# Designing a minibinder for a Frankia acyl carrier protein

The target is an acyl carrier protein from an unclassified Frankia.

Target sequence: MSTENTENTENTASAEHAERTGGTATGGNTRTVVTPAQISEILVTKAGVDPGILAGNPDISLQDLEIDSLAVLELQAVIVERFGVEIPDHAVTMTVNEISAIVNESFEEVSR

Starting binder: NPSSRRFALERARRNPALFKRVLRRELERRARERPGLSERELYREIMREFPEAFAEYFRLLAQ

Modelled complex:
Amino acid sequence: MSTENTENTENTASAEHAERTGGTATGGNTRTVVTPAQISEILVTKAGVDPGILAGNPDISLQDLEIDSLAVLELQAVIVERFGVEIPDHAVTMTVNEISAIVNESFEEVSR
Amino acid sequence: NPSSRRFALERARRNPALFKRVLRRELERRARERPGLSERELYREIMREFPEAFAEYFRLLAQ
């Protein structure tokens, strides 16, 4: 019954990965590499933020949502580790939408 | 004087869930001792004391 649900998840991406790693600009040139939903998911799954707070308030800054300072540090760290992009310390005054925009702008420069 | 509380973060650096729990406990302790510091400043203080442990924790967290 339980196969290895292990999922190394991104293994599927492996097959597609061969194309992406080789092509850099393949589907990876789509505009939205890191979406606001992905930022929210990181906050929820890695930093422990209540998903109801984020879902109800997409245009309120992290600071105004009173998101934990550690959660913001964790978001910054995950983005650096996964995408090689640094988010400024004042990102706490930004909304999830704004953070996504800054990451995408920086990511497009780095991936080149 | 061996600081067993500080050592706990080093030992937890490979276990993100444990690291976060130990870290929040340490933050709460420091906040009680110095109520004038903000949470952000306290976290930065701890990060400066355990730079390699935080680097490993963040790397694992991002996986």
């Amino acid at each position: 019954m339980s196969t290895e649900n292990t999922e190394n998840t991104e293994n599927t991406a492996s097959a597609e990965h061969a194309e992406r790693t080789g092509g850099t600009a393949t589907g990876g040139n789509t505009r939205t590499v890191v979406t606001p939903a992905q930022i929210s998911e990181i906050l929820v799954t890695k930093a422990g933020v209540d998903p109801g707070i984020l879902a109800g308030n997409p245009d309120i800054s992290l600071q105004d949502l009173e998101i934990d300072s550690l959660a913001v540090l964790e978001l910054q760290a995950v983005i650096v580790e996964r995408f090689g992009v640094e988010i400024p310390d004042h990102a706490v005054t930004m909304t999830v939408n704004e953070i996504s925009a800054i990451v995408n702008e920086s990511f497009e420069e780095v991936s080149r | 004087n061996p600081s067993s509380r500080r050592f706990a973060l080093e030992r937890a650096r490979r276990n993100p869930a444990l690291f976060k729990r130990v870290l929040r406990r340490e933050l709460e302790r420091r906040a009680r001792e110095r109520p004038g510091l903000s949470e952000r400043e306290l976290y930065r203080e701890i990060m400066r004391e355990f730079p390699e442990a935080f680097a490993e924790y963040f790397r694992l967290l991002a996986q």

Every structure and binding outcome here comes from computation rather than experiment.

## Helix 3 and the supporting scaffold

Is the candidate with binder Tyr43 mutated to Asn predicted to bind more strongly than the starting design?

Prediction: No, far more weakly. Tyr43, on helix 3, rests against target Ser69, Leu70 and Leu73. With Asn, no reliable complex emerges, probably because a small polar side chain cannot cover that largely hydrophobic patch.

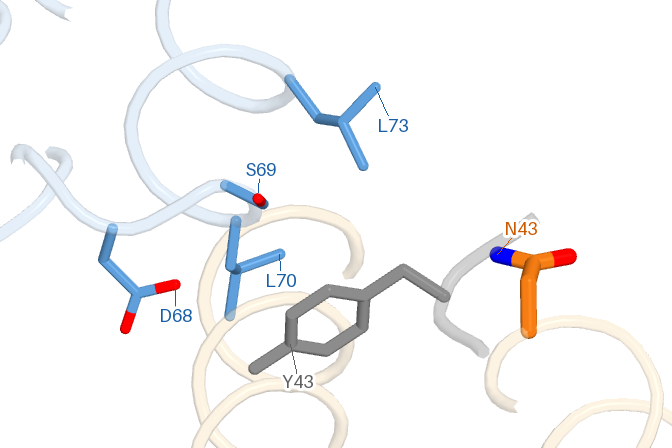
Tyr43 to Asn, laid onto the earlier pose, with the old side chain gray, the new one orange and target Asp68, Ser69, Leu70 and Leu73 blue. Here and below, any dashes link polar atoms that lie close in one sampled model; the discussion ignores those that don't recur across predictions.

What does mutating binder Ala8 to Met do to modelled binding?

Prediction: It enhances binding, and this candidate becomes the working design. Neither residue at this helix 1 position keeps contact with the target, so the contacts leave the gain unexplained.

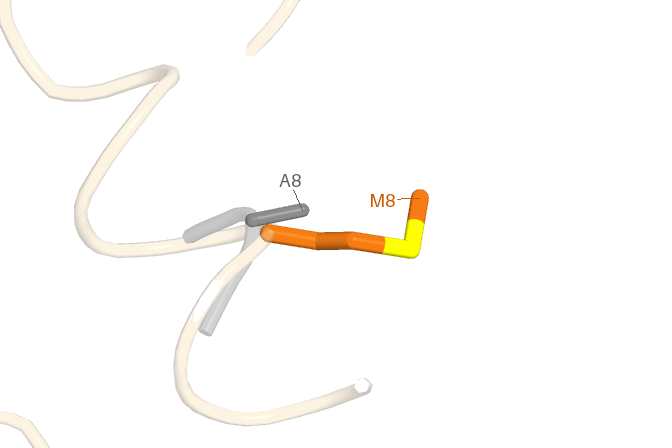
Ala8 to Met, with no target residue close enough to draw.

How does predicted affinity change with binder Arg11 to Leu, Arg14 to Gly, Val22 to Ala and Glu39 to Asp?

Prediction: It rises, and all four mutations are kept. The first three, on helices 1 and 2, make no lasting target contact. On helix 3, Glu39 lies near the similarly charged target Asp68, whereas the shorter Asp just grazes Ser69. Binder Phe58 gains contact with target Leu73, binder Leu23 loosens from Leu70, and binder Ala62 loses a backbone hydrogen bond to Arg82. No single mutation can be credited.

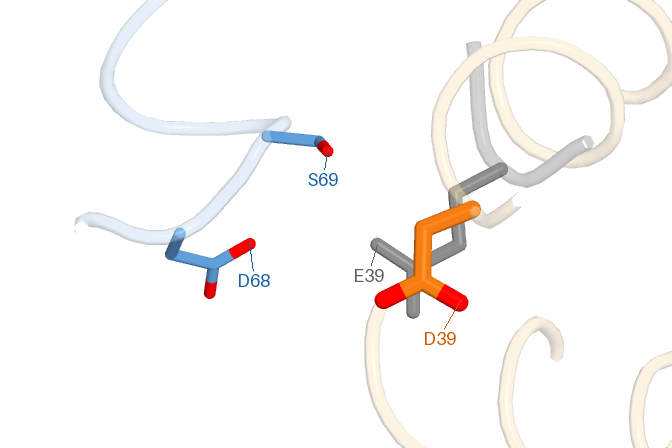
Glu39 to Asp beside target Asp68 and Ser69.

With its Met8 mutated to Asp, is the binder expected to become less sticky toward the target?

Prediction: Yes, far less sticky, so Met8 stays. Position 8 still has no stable target contact. Binder Phe58 and Ala62 lose packing against target Glu74 and Val78 respectively, while binder Lys20 gains some against Glu74, suggesting an indirect effect.

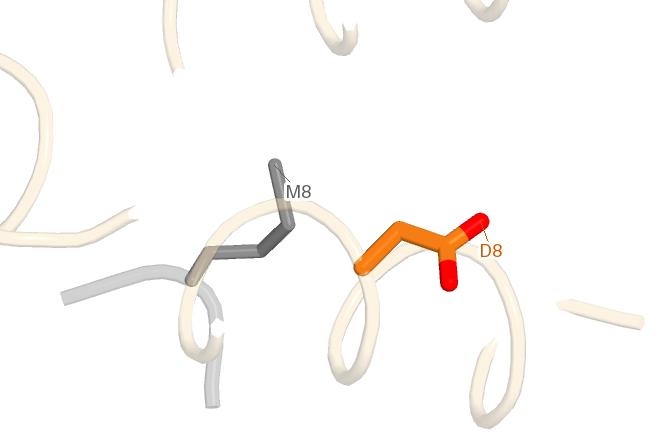
Met8 to Asp, with the old binder laid onto the new pose and no target residue nearby.

## The surface facing target Leu70 to Glu81

Is a candidate with binder Asp39 to Asn, Arg40 to Gly, Tyr43 to Val and Ala62 to Trp predicted to bind more strongly than the working design?

Prediction: No, far more weakly, with no dependable pose. It replaces both the Tyr43 ring and helix 4's small Ala62, which fits against target Val78 and Glu81. Binder Asp39 and Arg40 make only glancing contacts beforehand. Lost packing or crowding could be responsible, but the effects cannot be separated.

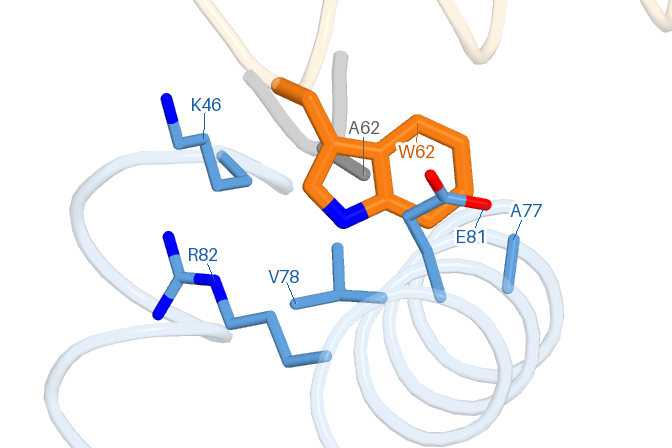
Ala62 to Trp near target Lys46, Ala77, Val78, Glu81 and Arg82.

What does binder Lys20 to Tyr do to computed binding?

Prediction: It severely impairs binding. From helix 2, Lys20 hydrogen-bonds to the backbone of target Ala47, lies against Leu70 and forms a salt bridge with Glu74. Tyr yields no convincing complex, plausibly because a rigid, neutral ring cannot replace a flexible chain with a positive tip.

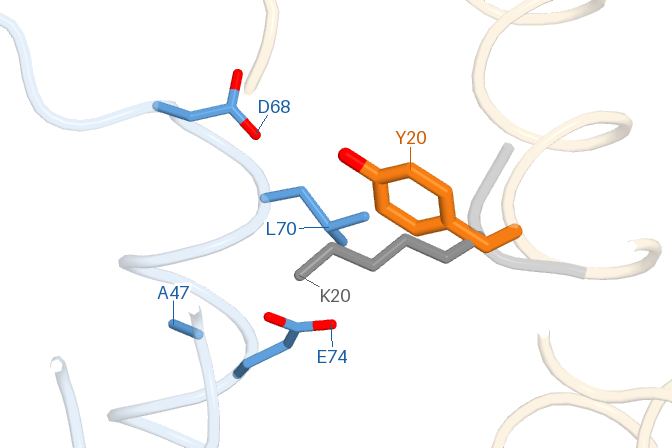
Lys20 to Tyr among target Ala47, Asp68, Leu70 and Glu74.

How does predicted affinity respond to binder Leu23 to Glu?

Prediction: It falls sharply. Leu23, on helix 2, only brushes target Leu70, yet the Glu candidate cannot be placed reliably. A charge may be costly beside that leucine, or it may disturb the binder's own packing.

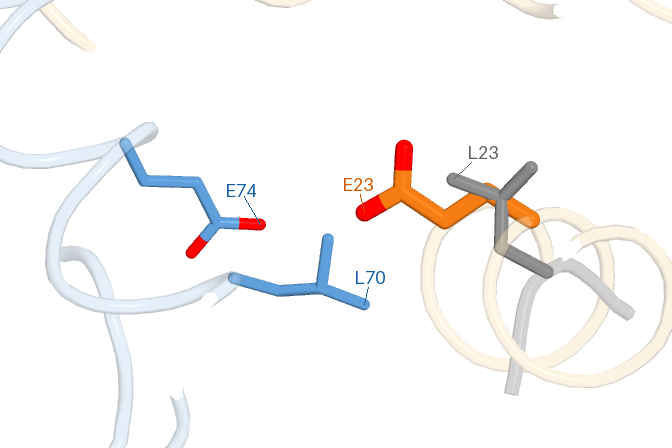
Leu23 to Glu near target Leu70 and Glu74.

With its Arg40 mutated to Glu, Tyr43 to Trp, Met47 to Ile and Leu61 to Asp, is the binder predicted to be less sticky?

Prediction: Yes, much less, and its placement becomes uncertain. Leu61, on helix 4, normally nestles against target Lys46, Glu74 and Val78, while binder Arg40 lies near target Asp89. New acids at both sites may be repelled, though the mutations at 43 and 47 could also contribute.

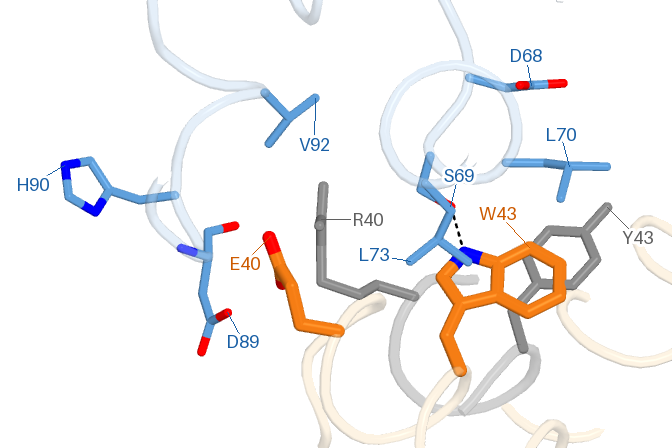
Tyr43 to Trp and Arg40 to Glu, with target residues including Asp68, Leu70, Leu73 and Asp89.

Is the candidate with binder Met47 to Arg a stronger predicted binder than the working design?

Prediction: Yes, stronger, and Arg47 is carried forward. Both side chains on helix 3 merely skim target Leu73, so their contacts do not explain the gain. Extra positive charge may suit this acidic target.

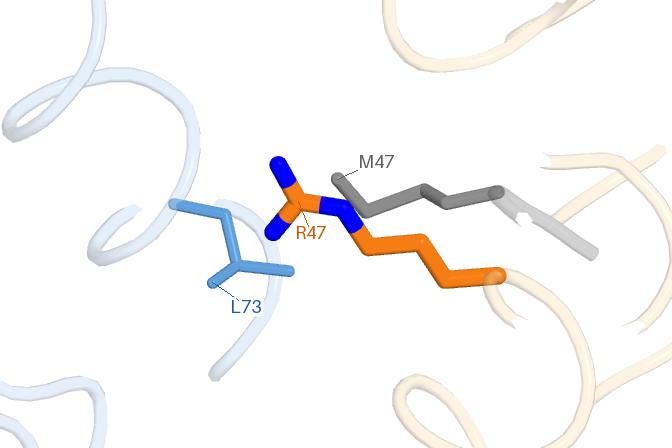
Met47 to Arg beside target Leu73.

What does binder Leu61 to Tyr do to modelled binding?

Prediction: It greatly impairs binding. Leu61's packing and its backbone hydrogen bond to target Lys46 give way to a faint contact with Gly48. The binder shifts: its Arg40 gains salt bridges to target Glu86 and Asp89, but its Lys20 and Tyr57 lose their polar links to Glu74. The ring is probably too bulky for the leucine's site.

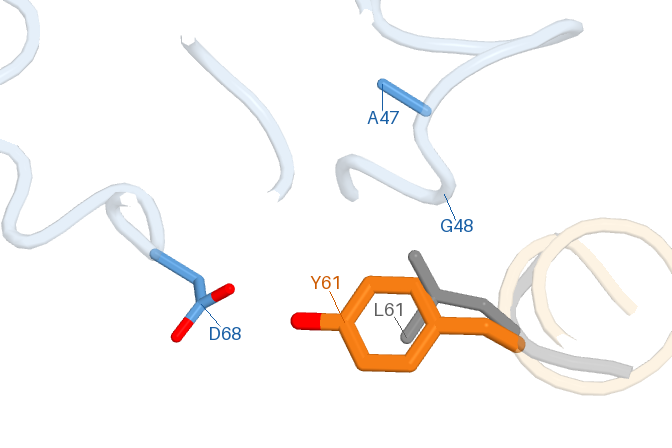
Leu61 to Tyr near target Ala47, Gly48 and Asp68, with the old binder laid onto the new pose.

## Around target Asp68, Glu74 and Asp89

What change in predicted affinity follows from binder Tyr43 to Ile?

Prediction: It drops steeply. In the working design, Tyr43 hydrogen-bonds to target Asp68 and lies across Asp68, Ser69 and Leu70. Ile keeps only the Ser69 contact, suggesting that hydrophobicity alone cannot replace tyrosine's shape and hydroxyl.

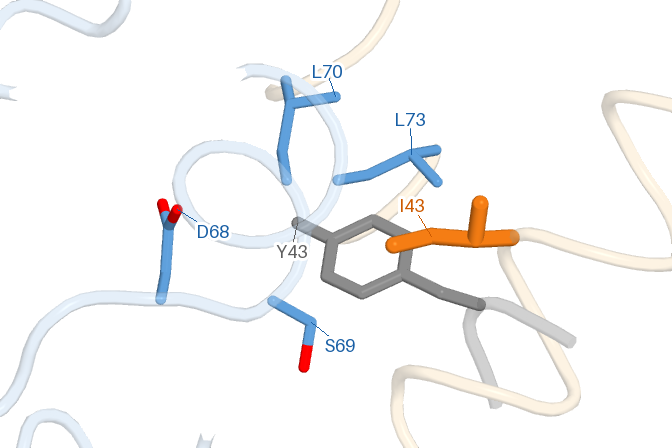
Tyr43 to Ile beside target Asp68, Ser69, Leu70 and Leu73.

With its Arg40 mutated to Lys, is the binder expected to become less sticky?

Prediction: Yes, less sticky. Arg40 makes a backbone hydrogen bond to target Ser69 and leans on Asp89 and His90. In a shifted pose, Lys meets target Gln76 and forms salt bridges with Glu86 and Asp89. These new charge pairs apparently do not make up for the original fit.

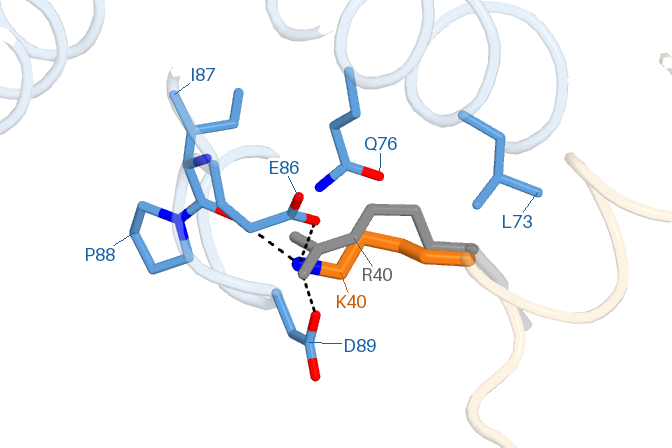
Arg40 to Lys near target Gln76, Glu86 and Asp89, with the old binder laid onto the new pose.

Is the candidate with binder Lys20 to Glu predicted to bind more strongly than the working design?

Prediction: No, far more weakly, and no trustworthy pose is found. The mutation puts a negative charge where Lys pairs with target Glu74. Together with the Tyr result, this suggests that the site needs lysine's positive charge and reach.

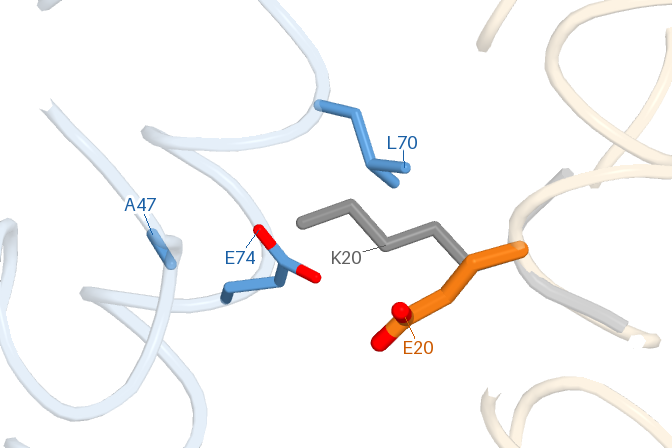
Lys20 to Glu, laid onto the earlier pose, with target Ala47, Leu70 and Glu74.

What does binder Phe58 to Asp do to computed binding?

Prediction: It badly impairs binding, leaving no well-defined complex. From helix 4, Phe58 covers target Leu73, Glu74 and Ala77. Asp likely both removes nonpolar packing and repels Glu74.

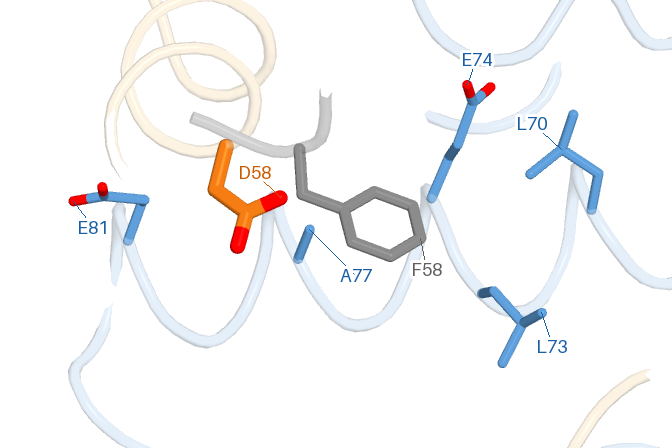
Phe58 to Asp facing target Leu70, Leu73, Glu74, Ala77 and Glu81.

How does predicted affinity change with binder Arg24 to Glu?

Prediction: It falls a long way. The salt bridge from helix 2 to target Asp68 becomes a meeting of two negative charges, the likely cause. Binder Lys20 also loses its hydrogen bond to target Ala47, and a new bridge from binder Arg40 to Asp89 does not compensate.

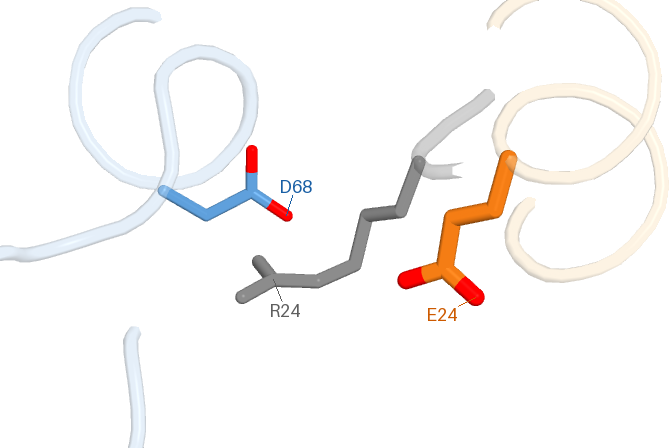
Arg24 to Glu opposite target Asp68.

## The binder's C-terminus and contact helices

With its Gln63 mutated to Asp, is the binder predicted to be less sticky?

Prediction: Yes, far less. The terminal residue loses its backbone hydrogen bond to target Lys46 and now scarcely reaches it. Binder Asp39 and Arg40 gain bonds to target Ser69 and Asp89 respectively, so the contacts only partly explain so large a loss.

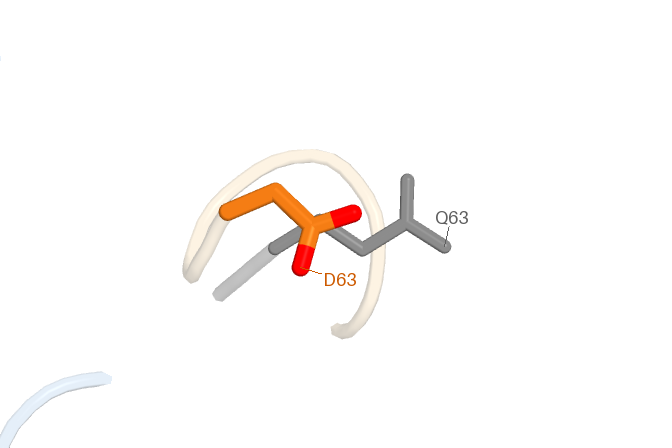
Gln63 to Asp, with no target residue close enough to draw.

Is a candidate with binder Arg40 to Leu, Tyr43 to Ser, Phe58 to Leu and Leu61 to Tyr expected to bind more strongly than the working design?

Prediction: No, far more weakly, with no reliable docking. Contacts on helices 3 and 4 are altered together. Leu61 to Tyr is damaging alone, but each mutation's share here is unknown.

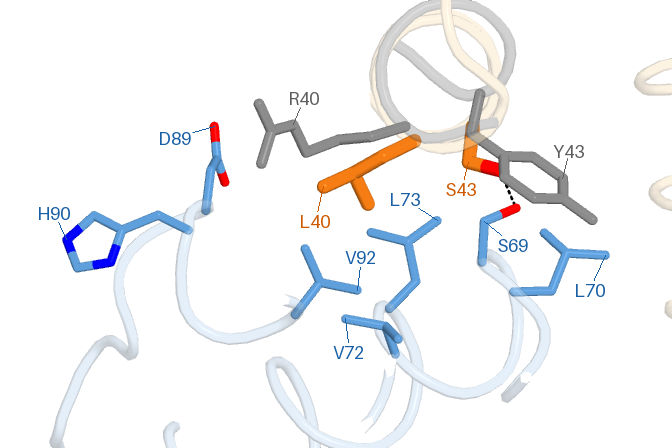
Arg40 to Leu and Tyr43 to Ser, with target residues including Ser69, Leu70, Asp89 and His90.

What does binder Arg44 to His do to modelled binding?

Prediction: It strongly impairs binding. Arg44, on helix 3, forms a salt bridge with target Asp89, while the shorter, mostly neutral His makes no lasting contact. Binder Tyr57 also loses packing against target Glu74. Binder Arg40 picks up a bridge to Asp89, apparently an inadequate substitute.

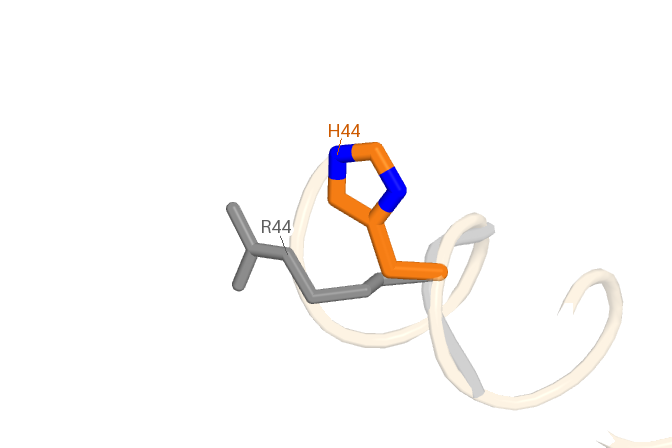
Arg44 to His, with the old binder laid onto the new pose and no target residue nearby.

How does predicted affinity respond to binder Lys20 to Met, Asp39 to Ser, Arg40 to Asp and Tyr57 to His?

Prediction: It falls sharply, and no credible complex remains. Both the salt bridge partner and the hydrogen bond partner of target Glu74 are replaced, and an acid is introduced near Asp89. These changes may outweigh any relief from removing binder Asp39's charge near target Asp68, though none is isolated.

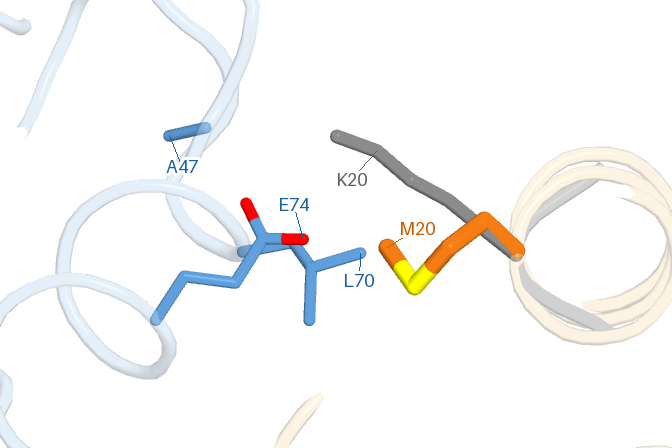
Lys20 to Met, laid onto the earlier pose, with target Ala47, Leu70 and Glu74.

## The whole interface

The best design carries Ala8 to Met, Arg11 to Leu, Arg14 to Gly, Val22 to Ala, Glu39 to Asp and Met47 to Arg. It is predicted to bind far better than the start, with a confidently modelled interface.

Final binder: NPSSRRFMLELARGNPALFKRALRRELERRARERPGLSDRELYREIRREFPEAFAEYFRLLAQ

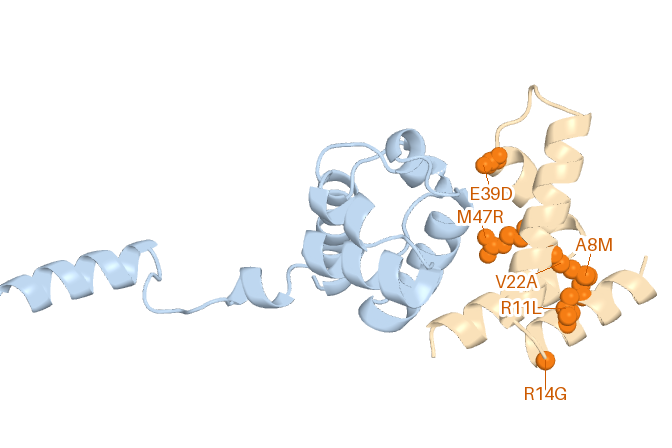
The final complex, with the target pale blue, the binder pale orange and side chains that differ from the start as orange spheres.

The predictions favor long, positive binder side chains facing the target's acids: Lys20 for Glu74, Arg24 for Asp68 and Arg44 for Asp89, with Arg preferred over Lys at position 40. They also favor closely fitted packing: binder Tyr43 across target Asp68 to Leu70, binder Phe58 over Leu73 and Ala77, and binder Leu61 against Lys46 and Val78. Binder Gln63 holds target Lys46 through a backbone hydrogen bond. Binder Tyr57 and Ala62 complete the interface, though neither is tested alone.

The changes to avoid, by these predictions, are acids at binder positions 8, 20, 23, 24, 58 and 63, smaller replacements for Tyr43, and a bulky ring in place of Lys20 or Leu61.